# Mutating a minibinder against SsrA-binding protein

The target was bacterial SsrA-binding protein.

Target sequence: MVKVVATNKKAYTDYEILETYEAGIVLTGTEVKSLRNGSVNFKDSFCRFKNGELYLLNLHIPPYSHGGVYNHDPERPRKLLLHKRELKRLMGKVQEEGVTIVPLKIYFNDRGIAKVEIAVARGKKKYDKREAIKKREMERKIREYMKYSR

Starting binder sequence: ERKITAEELAEMIRQAYERSLSAAIDAVMFLLSNDPDQLSPEALELALKLQRELKDEQDEEEEAAEAQ

A model of the two together, with the target as the first chain:
């Protein structure tokens, strides 16, 4: 039985969805517990390549209430797991102007495996001062994440 | 808490592979997506490598079947 944890409704508002892919995601035990409780916030999450691998950045999974010292960093970068042919196709697509990769939903499939639906997407809104400020802040976070995820 | 060693992981995935390539992929993906903290660092590295290699094998089988 497939169980959808959350859908990124903002993504459908902000982006034109061009293609979708199903990816696995490397989670910690406390993250899984939080997701099973429905605790996740997409915020302005997006996907970026690092050394040929795809990572989901800026996704907020709140700490698990009973996790104690074993809890996770809520916004750590998370490795996405895709077929090599999918990674190659996505890598080519992100070279196109205005194209980004964003998460659309997180779910558990009928075998209990956590999956993320990701999309090759193009922004609908070309001018927005608030979005420009957020984009600048995200770019700073990307530099930090990529510096530490090596 | 006791962590799954790389040898234990390899045996688990080998047993799943005896059933099918798809079962092996599901087994390694389940561990990575549900409770990778059970895996020793060496087992985690192996799991990441195995999921890639098994998926590559699946793609090769699909390509071979389409060429027939």
């Amino acid at each position: 039985m497939v169980k959808v944890v959350a859908t990124n409704k903002k993504a459908y508002t902000d982006y034109e969805i061009l293609e979708t892919y199903e990816a696995g995601i490397v989670l910690t035990g406390t993250e899984v517990k939080s997701l099973r409780n429905g605790s996740v916030n997409f915020k302005d999450s997006f996907c970026r390549f690092k050394n040929g691998e795809l990572y989901l950045l800026n996704l907020h999974i709140p700490p698990y209430s009973h996790g104690g010292v074993y809890n996770h960093d809520p916004e750590r970068p998370r490795k996405l797991l895709l077929h090599k042919r999918e990674l190659k196709r996505l890598m080519g697509k992100v070279q196109e102007e205005g194209v980004t990769i964003v998460p659309l939903k997180i779910y558990f499939n009928d075998r209990g495996i956590a999956k993320v639906e990701i999309a090759v997407a193009r922004g609908k809104k070309k001018y927005d001062k608030r979005e420009a400020i957020k984009k600048r802040e995200m770019e700073r976070k990307i530099r930090e994440y990529m510096k530490y995820s090596r | 808490e006791r962590k799954i060693t790389a040898e234990e992981l390899a045996e688990m995935i080998r047993q799943a592979y005896e059933r099918s390539l798809s079962a092996a992929i599901d087994a390694v993906m389940f561990l990575l997506s549900n409770d990778p903290d059970q895996l020793s660092p060496e087992a985690l590295e192996l799991a990441l490598k195995l999921q890639r290699e098994l998926k590559d094998e699946q793609d090769e089988e699909e390509e071979a079947a389409e060429a027939q």

Every structure and outcome described here was predicted by computation, and none was tested experimentally.

## 1. Asp59→Glu

In the starting design, the first reference, Asp59 on binder helix 3 hydrogen-bonded to target His83 and formed a salt bridge with target Arg85, resting against both. The mutant ranked far lower. It had no reliable bound pose, perhaps because glutamate's extra carbon put the same charge in an awkward place.

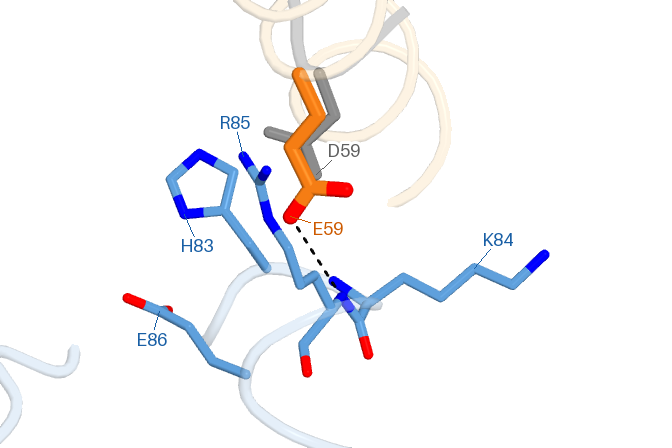
Asp59→Glu, with the old side chain in gray, the new one in orange, and target residues including His83 and Arg85 in blue. Here and below, any dashes link polar atoms that lie close in one sampled model; only those that persist from model to model count as bonds in the text.

## 2. Asp59→Thr

The same partner of target His83 and Arg85 became a neutral, branched threonine. This design ranked lower than the reference. Thr59 still touched Arg85, while binder Gln58 gained a hydrogen bond to His83 and binder Lys55 one to the target's Leu81 backbone. These apparently could not make up for the lost salt bridge.

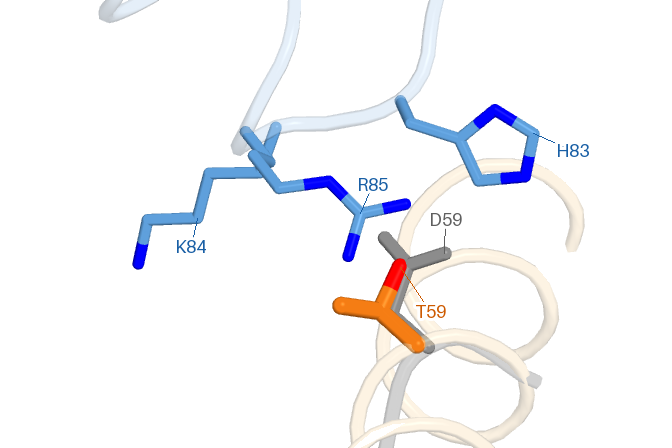
Asp59→Thr beside target His83, Lys84 and Arg85.

## 3. Asp35→Gln/Gln51→Tyr

Asp35, in the binder loop after helix 2, grazed target Gly29, and Gln51 on helix 3 lay against target Leu81. Together the mutations ranked far lower. The binder could not be placed with confidence. A bulky tyrosine may have crowded Leu81, but neither change was tested alone.

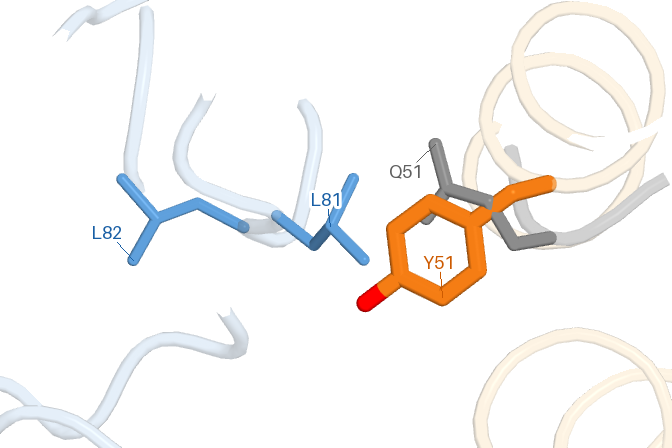
Gln51→Tyr near target Leu81 and Leu82.

## 4. Leu48→Gln

Leu48 on helix 3 only just reached target Val26, Lys79 and Leu81. With glutamine there, the design ranked far lower. No dependable pose emerged, and a polar amide was probably a poor match for this largely hydrophobic patch.

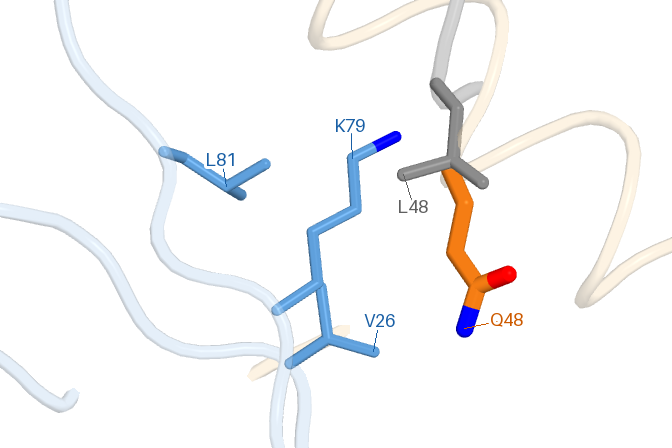
Leu48→Gln facing target Val26, Lys79 and Leu81.

## 5. Lys55→Gln/Gln58→Ser

On helix 3, Lys55 leaned on target His83 and Gln58 brushed it. The double mutant ranked lower. Its placement was uncertain; shorter side chains might have covered His83 less well, though their separate effects were unknown.

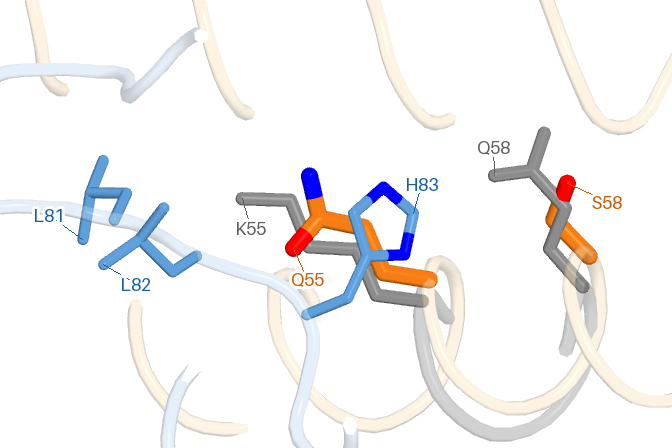
Lys55→Gln/Gln58→Ser alongside target Leu81, Leu82 and His83.

## 6. Leu48→Phe

Leu48, with its glancing contact to target Val26, Lys79 and Leu81, was exchanged for an aromatic residue. The mutant ranked far higher and became the reference.

Phe48 settled against those same residues. Read alongside the glutamine result, this suggested that the patch favored a nonpolar side chain large enough to fill the gap. Binder Asp35 also gained a backbone hydrogen bond with target Leu27 and contact with Gly29. Some contacts were lost, including binder Asn34's hydrogen bond to target Arg36 and binder Gln51's packing against Leu81.

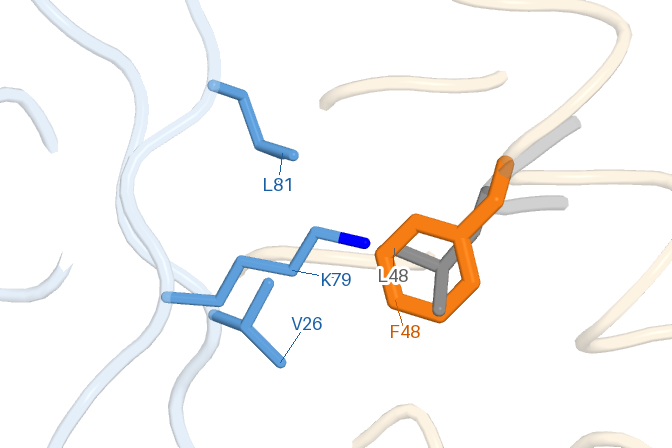
Leu48→Phe facing target Val26, Lys79 and Leu81.

## 7. Asp56→Lys

Asp56 on helix 3 made only marginal contact with target Lys84. The charge reversal ranked far lower than the Phe48 reference. The prediction gave no trustworthy pose, plausibly because the two lysines repelled each other: charges interact even without close packing.

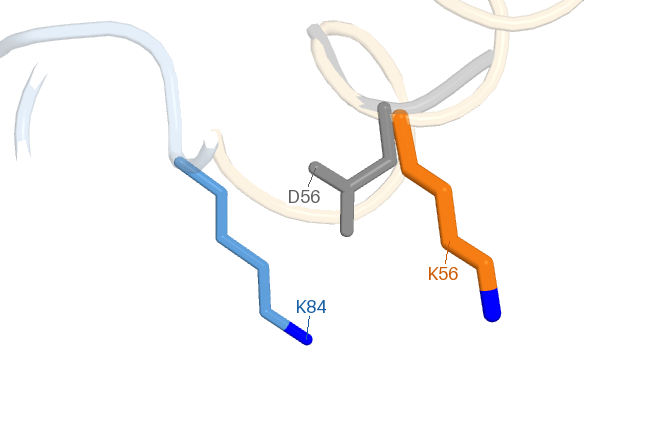
Asp56→Lys near target Lys84, overlaid on the reference pose.

## 8. Asp26→Trp

Asp26 on helix 2 formed a salt bridge with target Arg111 and also touched target Ile113. Tryptophan ranked far lower. The complex was poorly defined, probably reflecting the missing charge, the bulk of the rings, or both.

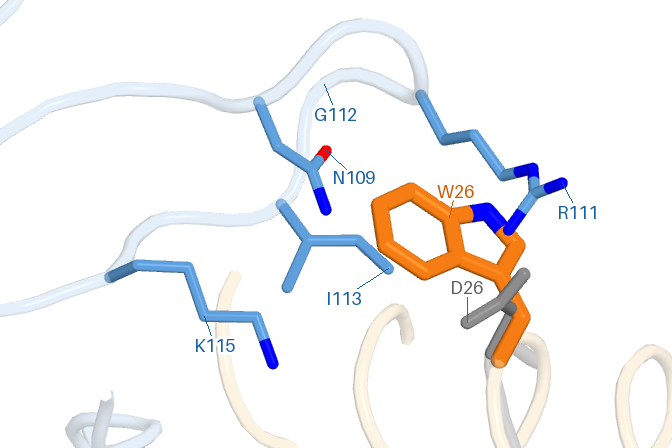
Asp26→Trp overlaid on the reference pose, near target Arg111 and Ile113.

## 9. Leu32→Phe/Arg52→Pro

Leu32 on helix 2 touched target Leu81 and shared a backbone hydrogen bond with target Leu27; Arg52 on helix 3 paired with target Glu53. This combination ranked far lower. No convincing pose was found. Proline removed the charge and likely disturbed the helix, but phenylalanine could also have contributed.

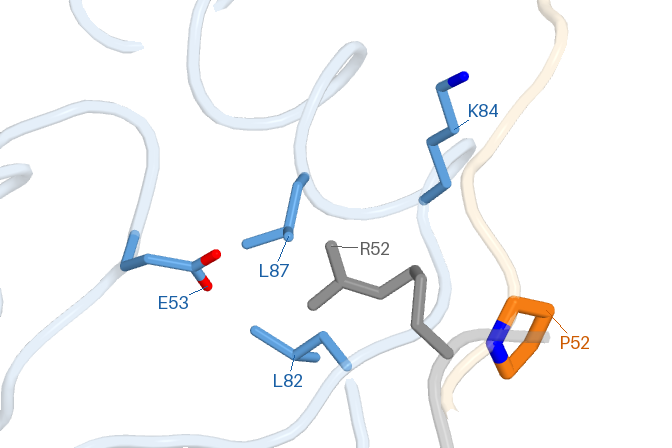
Arg52→Pro near target Glu53, superimposed on the reference pose.

## 10. Ser33→Thr

In the reference, Ser33 near the end of helix 2 hydrogen-bonded to the backbone of target Ile25. Threonine ranked higher and was carried forward with Phe48.

Thr33 nestled among target Gly24, Ile25, Ile113 and Ala114, and hydrogen-bonded to the Ala114 backbone instead. Its extra methyl group probably filled a small hollow while the hydroxyl kept a polar partner. Among other shifts, binder Asn34 gained a hydrogen bond to the target's Gly112 backbone, and binder Leu32 lost its bond to target Leu27.

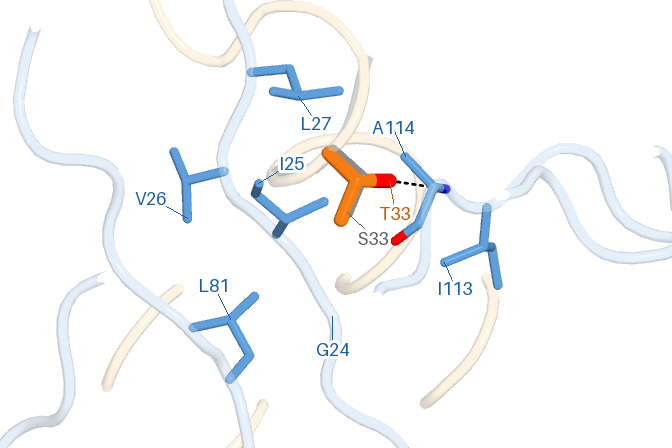
Ser33→Thr among target Gly24, Ile25, Ile113 and Ala114.

## 11. Asp35→Gln/Pro36→Lys

In the binder loop, Asp35 touched target Thr28 and Gly29 and hydrogen-bonded to the backbones of target Leu27 and Gly29. Pro36 rested on target Val26. The pair ranked higher, and both mutations joined the reference.

Gln35 kept only the Leu27 bond. Lys36 lay along target Val26, Leu27, Thr28 and Arg76, despite Arg76's like charge, and made its own backbone bond to Leu27. Backbone bonds also linked binder Leu32 to Leu27 and binder Asn34 to Gly29, while binder Glu62 lost its salt bridge to target Arg85. Replacing proline, which is rigid and lacks a backbone NH, may have helped the loops pair, but neither mutation was isolated.

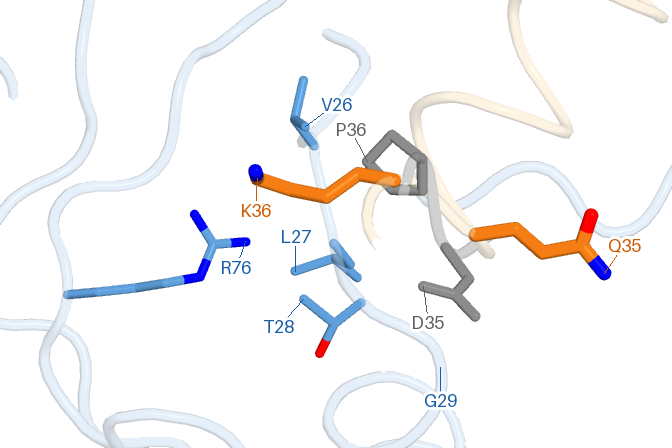
Asp35→Gln/Pro36→Lys beside target Val26 through Gly29 and Arg76.

## 12. Gln51→Val/Lys55→Leu

On helix 3, Gln51 contacted target Leu81 and Lys55 contacted target His83. The mutant ranked about level with the reference and was not kept. Val51 scarcely reached Leu81, Leu55 still met His83, and binder Arg52 lost its salt bridge to target Glu53. Added hydrophobicity seemed to offer no net benefit here.

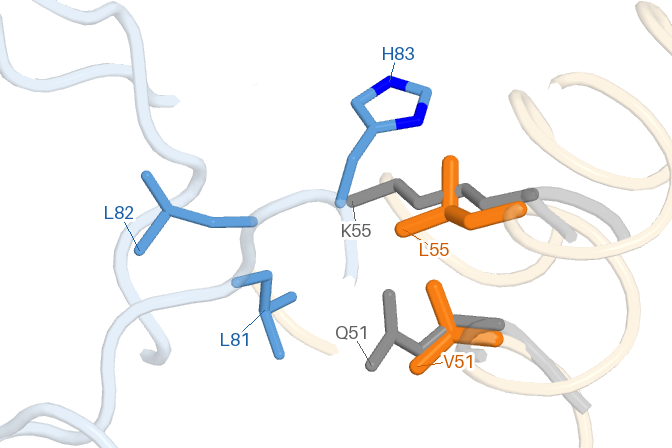
Gln51→Val/Lys55→Leu alongside target Leu81, Leu82 and His83.

## 13. Asn34→Leu

Asn34, at the end of helix 2, touched target Val32 and hydrogen-bonded to the backbones of target Gly29 and Gly112. The leucine mutant ranked far lower. Its pose was unreliable, possibly because leucine, though similar in size, could not supply the side-chain bond to Gly112.

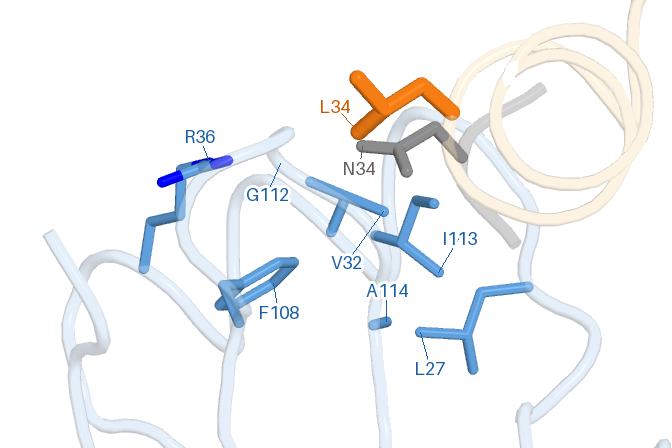
Asn34→Leu laid over the reference pose, near target Val32 and Gly112.

## 14. Asp37→Asn

Binder loop residue Asp37 sat against target Thr28 and hydrogen-bonded to the target's Gly29 backbone. Its neutral counterpart ranked far lower. No clear binding mode remained. A charged carboxylate may have been a better acceptor for the backbone NH than an amide.

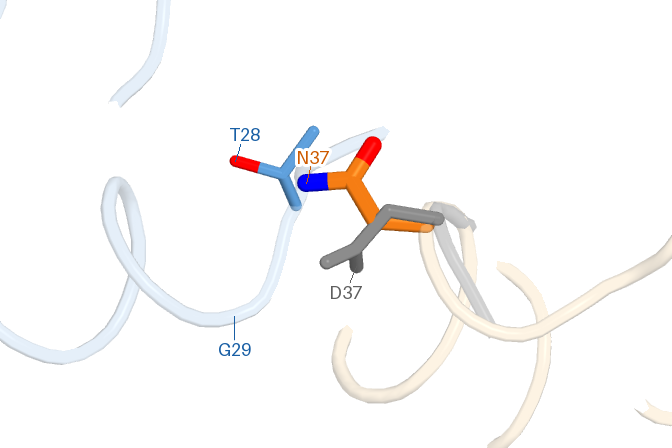
Asp37→Asn beside target Thr28 and Gly29, shown on the reference pose.

## 15. Phe30→Tyr/Leu32→Lys

On helix 2, Phe30 covered target Gly112, while Leu32 touched target Leu81 and bonded to the target's Leu27 backbone. The resulting design ranked far lower. Its position on the target was unresolved. Putting a charge against Leu81 was a plausible cause, although tyrosine's added hydroxyl could not be ruled out.

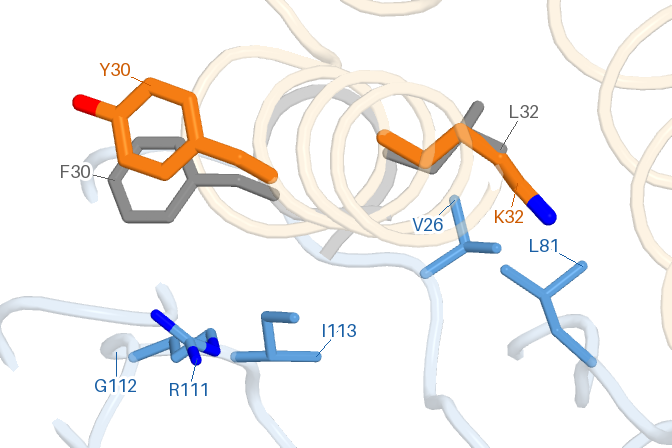
Phe30→Tyr/Leu32→Lys overlaid on the reference pose, near target Leu81 and Gly112.

## 16. Phe30→Leu/Asp56→Asn

Phe30 on helix 2 lay against target Gly112, and Asp56 on helix 3 skimmed target Lys84. The ranking hardly moved, so the reference stayed. Leu30 touched target Gly112 and Ile113, Asn56 still grazed Lys84, and binder Lys36 lost its packing with target Arg76. In this pairing, neither the ring nor the negative charge appeared essential.

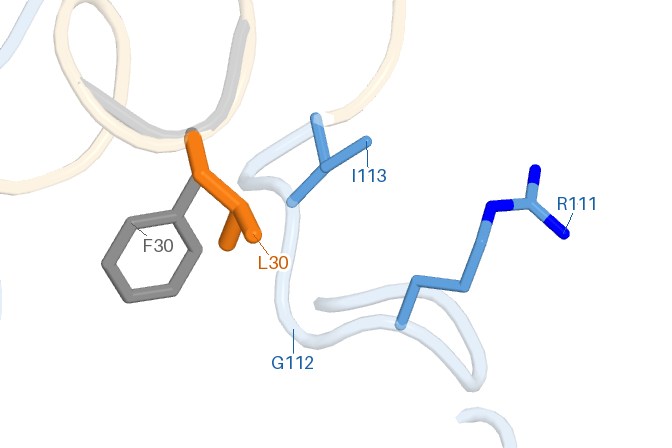
Phe30→Leu beside target Arg111, Gly112 and Ile113.

## 17. Phe48→Tyr/Asp59→Pro

On helix 3, Phe48 packed against target Val26, Lys79 and Leu81, while Asp59 engaged target His83 and Arg85. This mutant ranked far lower. It yielded no credible pose. Proline removed the carboxylate and may have distorted the helix, and tyrosine may have buried a hydroxyl; the two effects could not be separated.

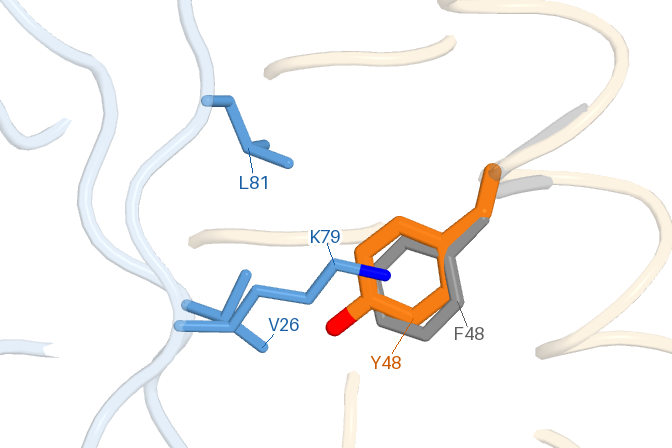
Phe48→Tyr facing target Val26, Lys79 and Leu81, shown on the reference pose.

## 18. Lys55→Met

Lys55 on helix 3 rested against target His83. Methionine ranked about the same and was not adopted. It preserved that contact, suggesting that an extended side chain mattered more than charge. Binder Gln35 lost its bond to target Leu27, binder Lys36 its packing there, and binder Arg52 its salt bridge; the contacts did not explain why this cost so little.

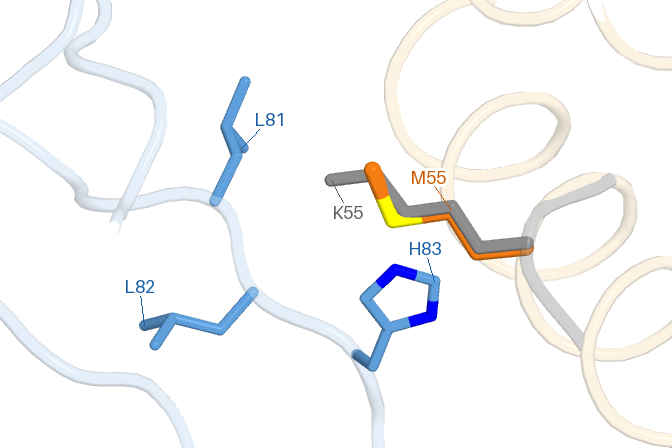
Lys55→Met alongside target Leu81, Leu82 and His83.

## The final design

The best design was mutant 11, carrying Ser33→Thr/Asp35→Gln/Pro36→Lys/Leu48→Phe. It ranked far higher than the start, with a confidently predicted interface.

Final binder sequence: ERKITAEELAEMIRQAYERSLSAAIDAVMFLLTNQKDQLSPEALELAFKLQRELKDEQDEEEEAAEAQ

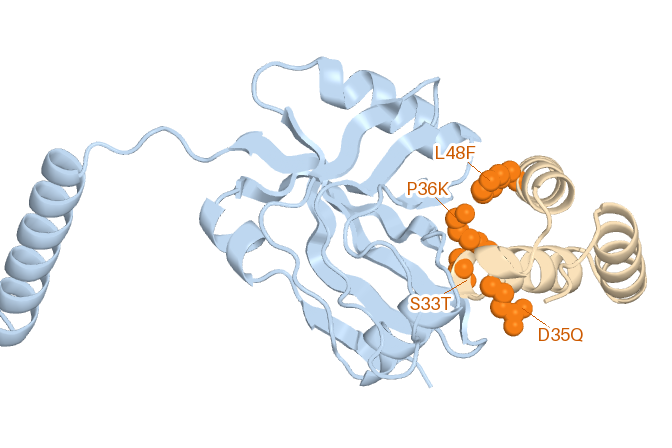
The final complex, with the target in pale blue, the binder in pale orange, and side chains that differ from the start as orange spheres.

## What this target wants from a binder

The predictions favored hydrophobic cover over target Val26, Leu81 and Ile113. Phenylalanine at binder position 48 gave the clearest gain, joining Met29 and Leu32 around Leu81. At position 33, threonine combined close packing with a hydrogen bond.

They also favored pairing with the target backbone from Leu27 to Gly29, through binder Leu32, Asn34 and the Gln35/Lys36 loop segment. The preferred side chains nearby were an amide at 34, reaching target Gly112, and a carboxylate at 37. Farther out, the best design kept complementary charges: binder Asp26 with target Arg111, and the short Asp59 with target His83 and Arg85. Arg52's salt bridge seemed more dispensable.

Binder position 55 tolerated methionine, and positions 30, 51 and 56 accepted some paired substitutions. The predictions disfavored glutamine at 48, lysine at 56, tryptophan at 26, leucine at 34, asparagine at 37, and glutamate or threonine at 59. Helix 3 prolines and replacements of Leu32 also looked risky, though they appeared only in double mutants.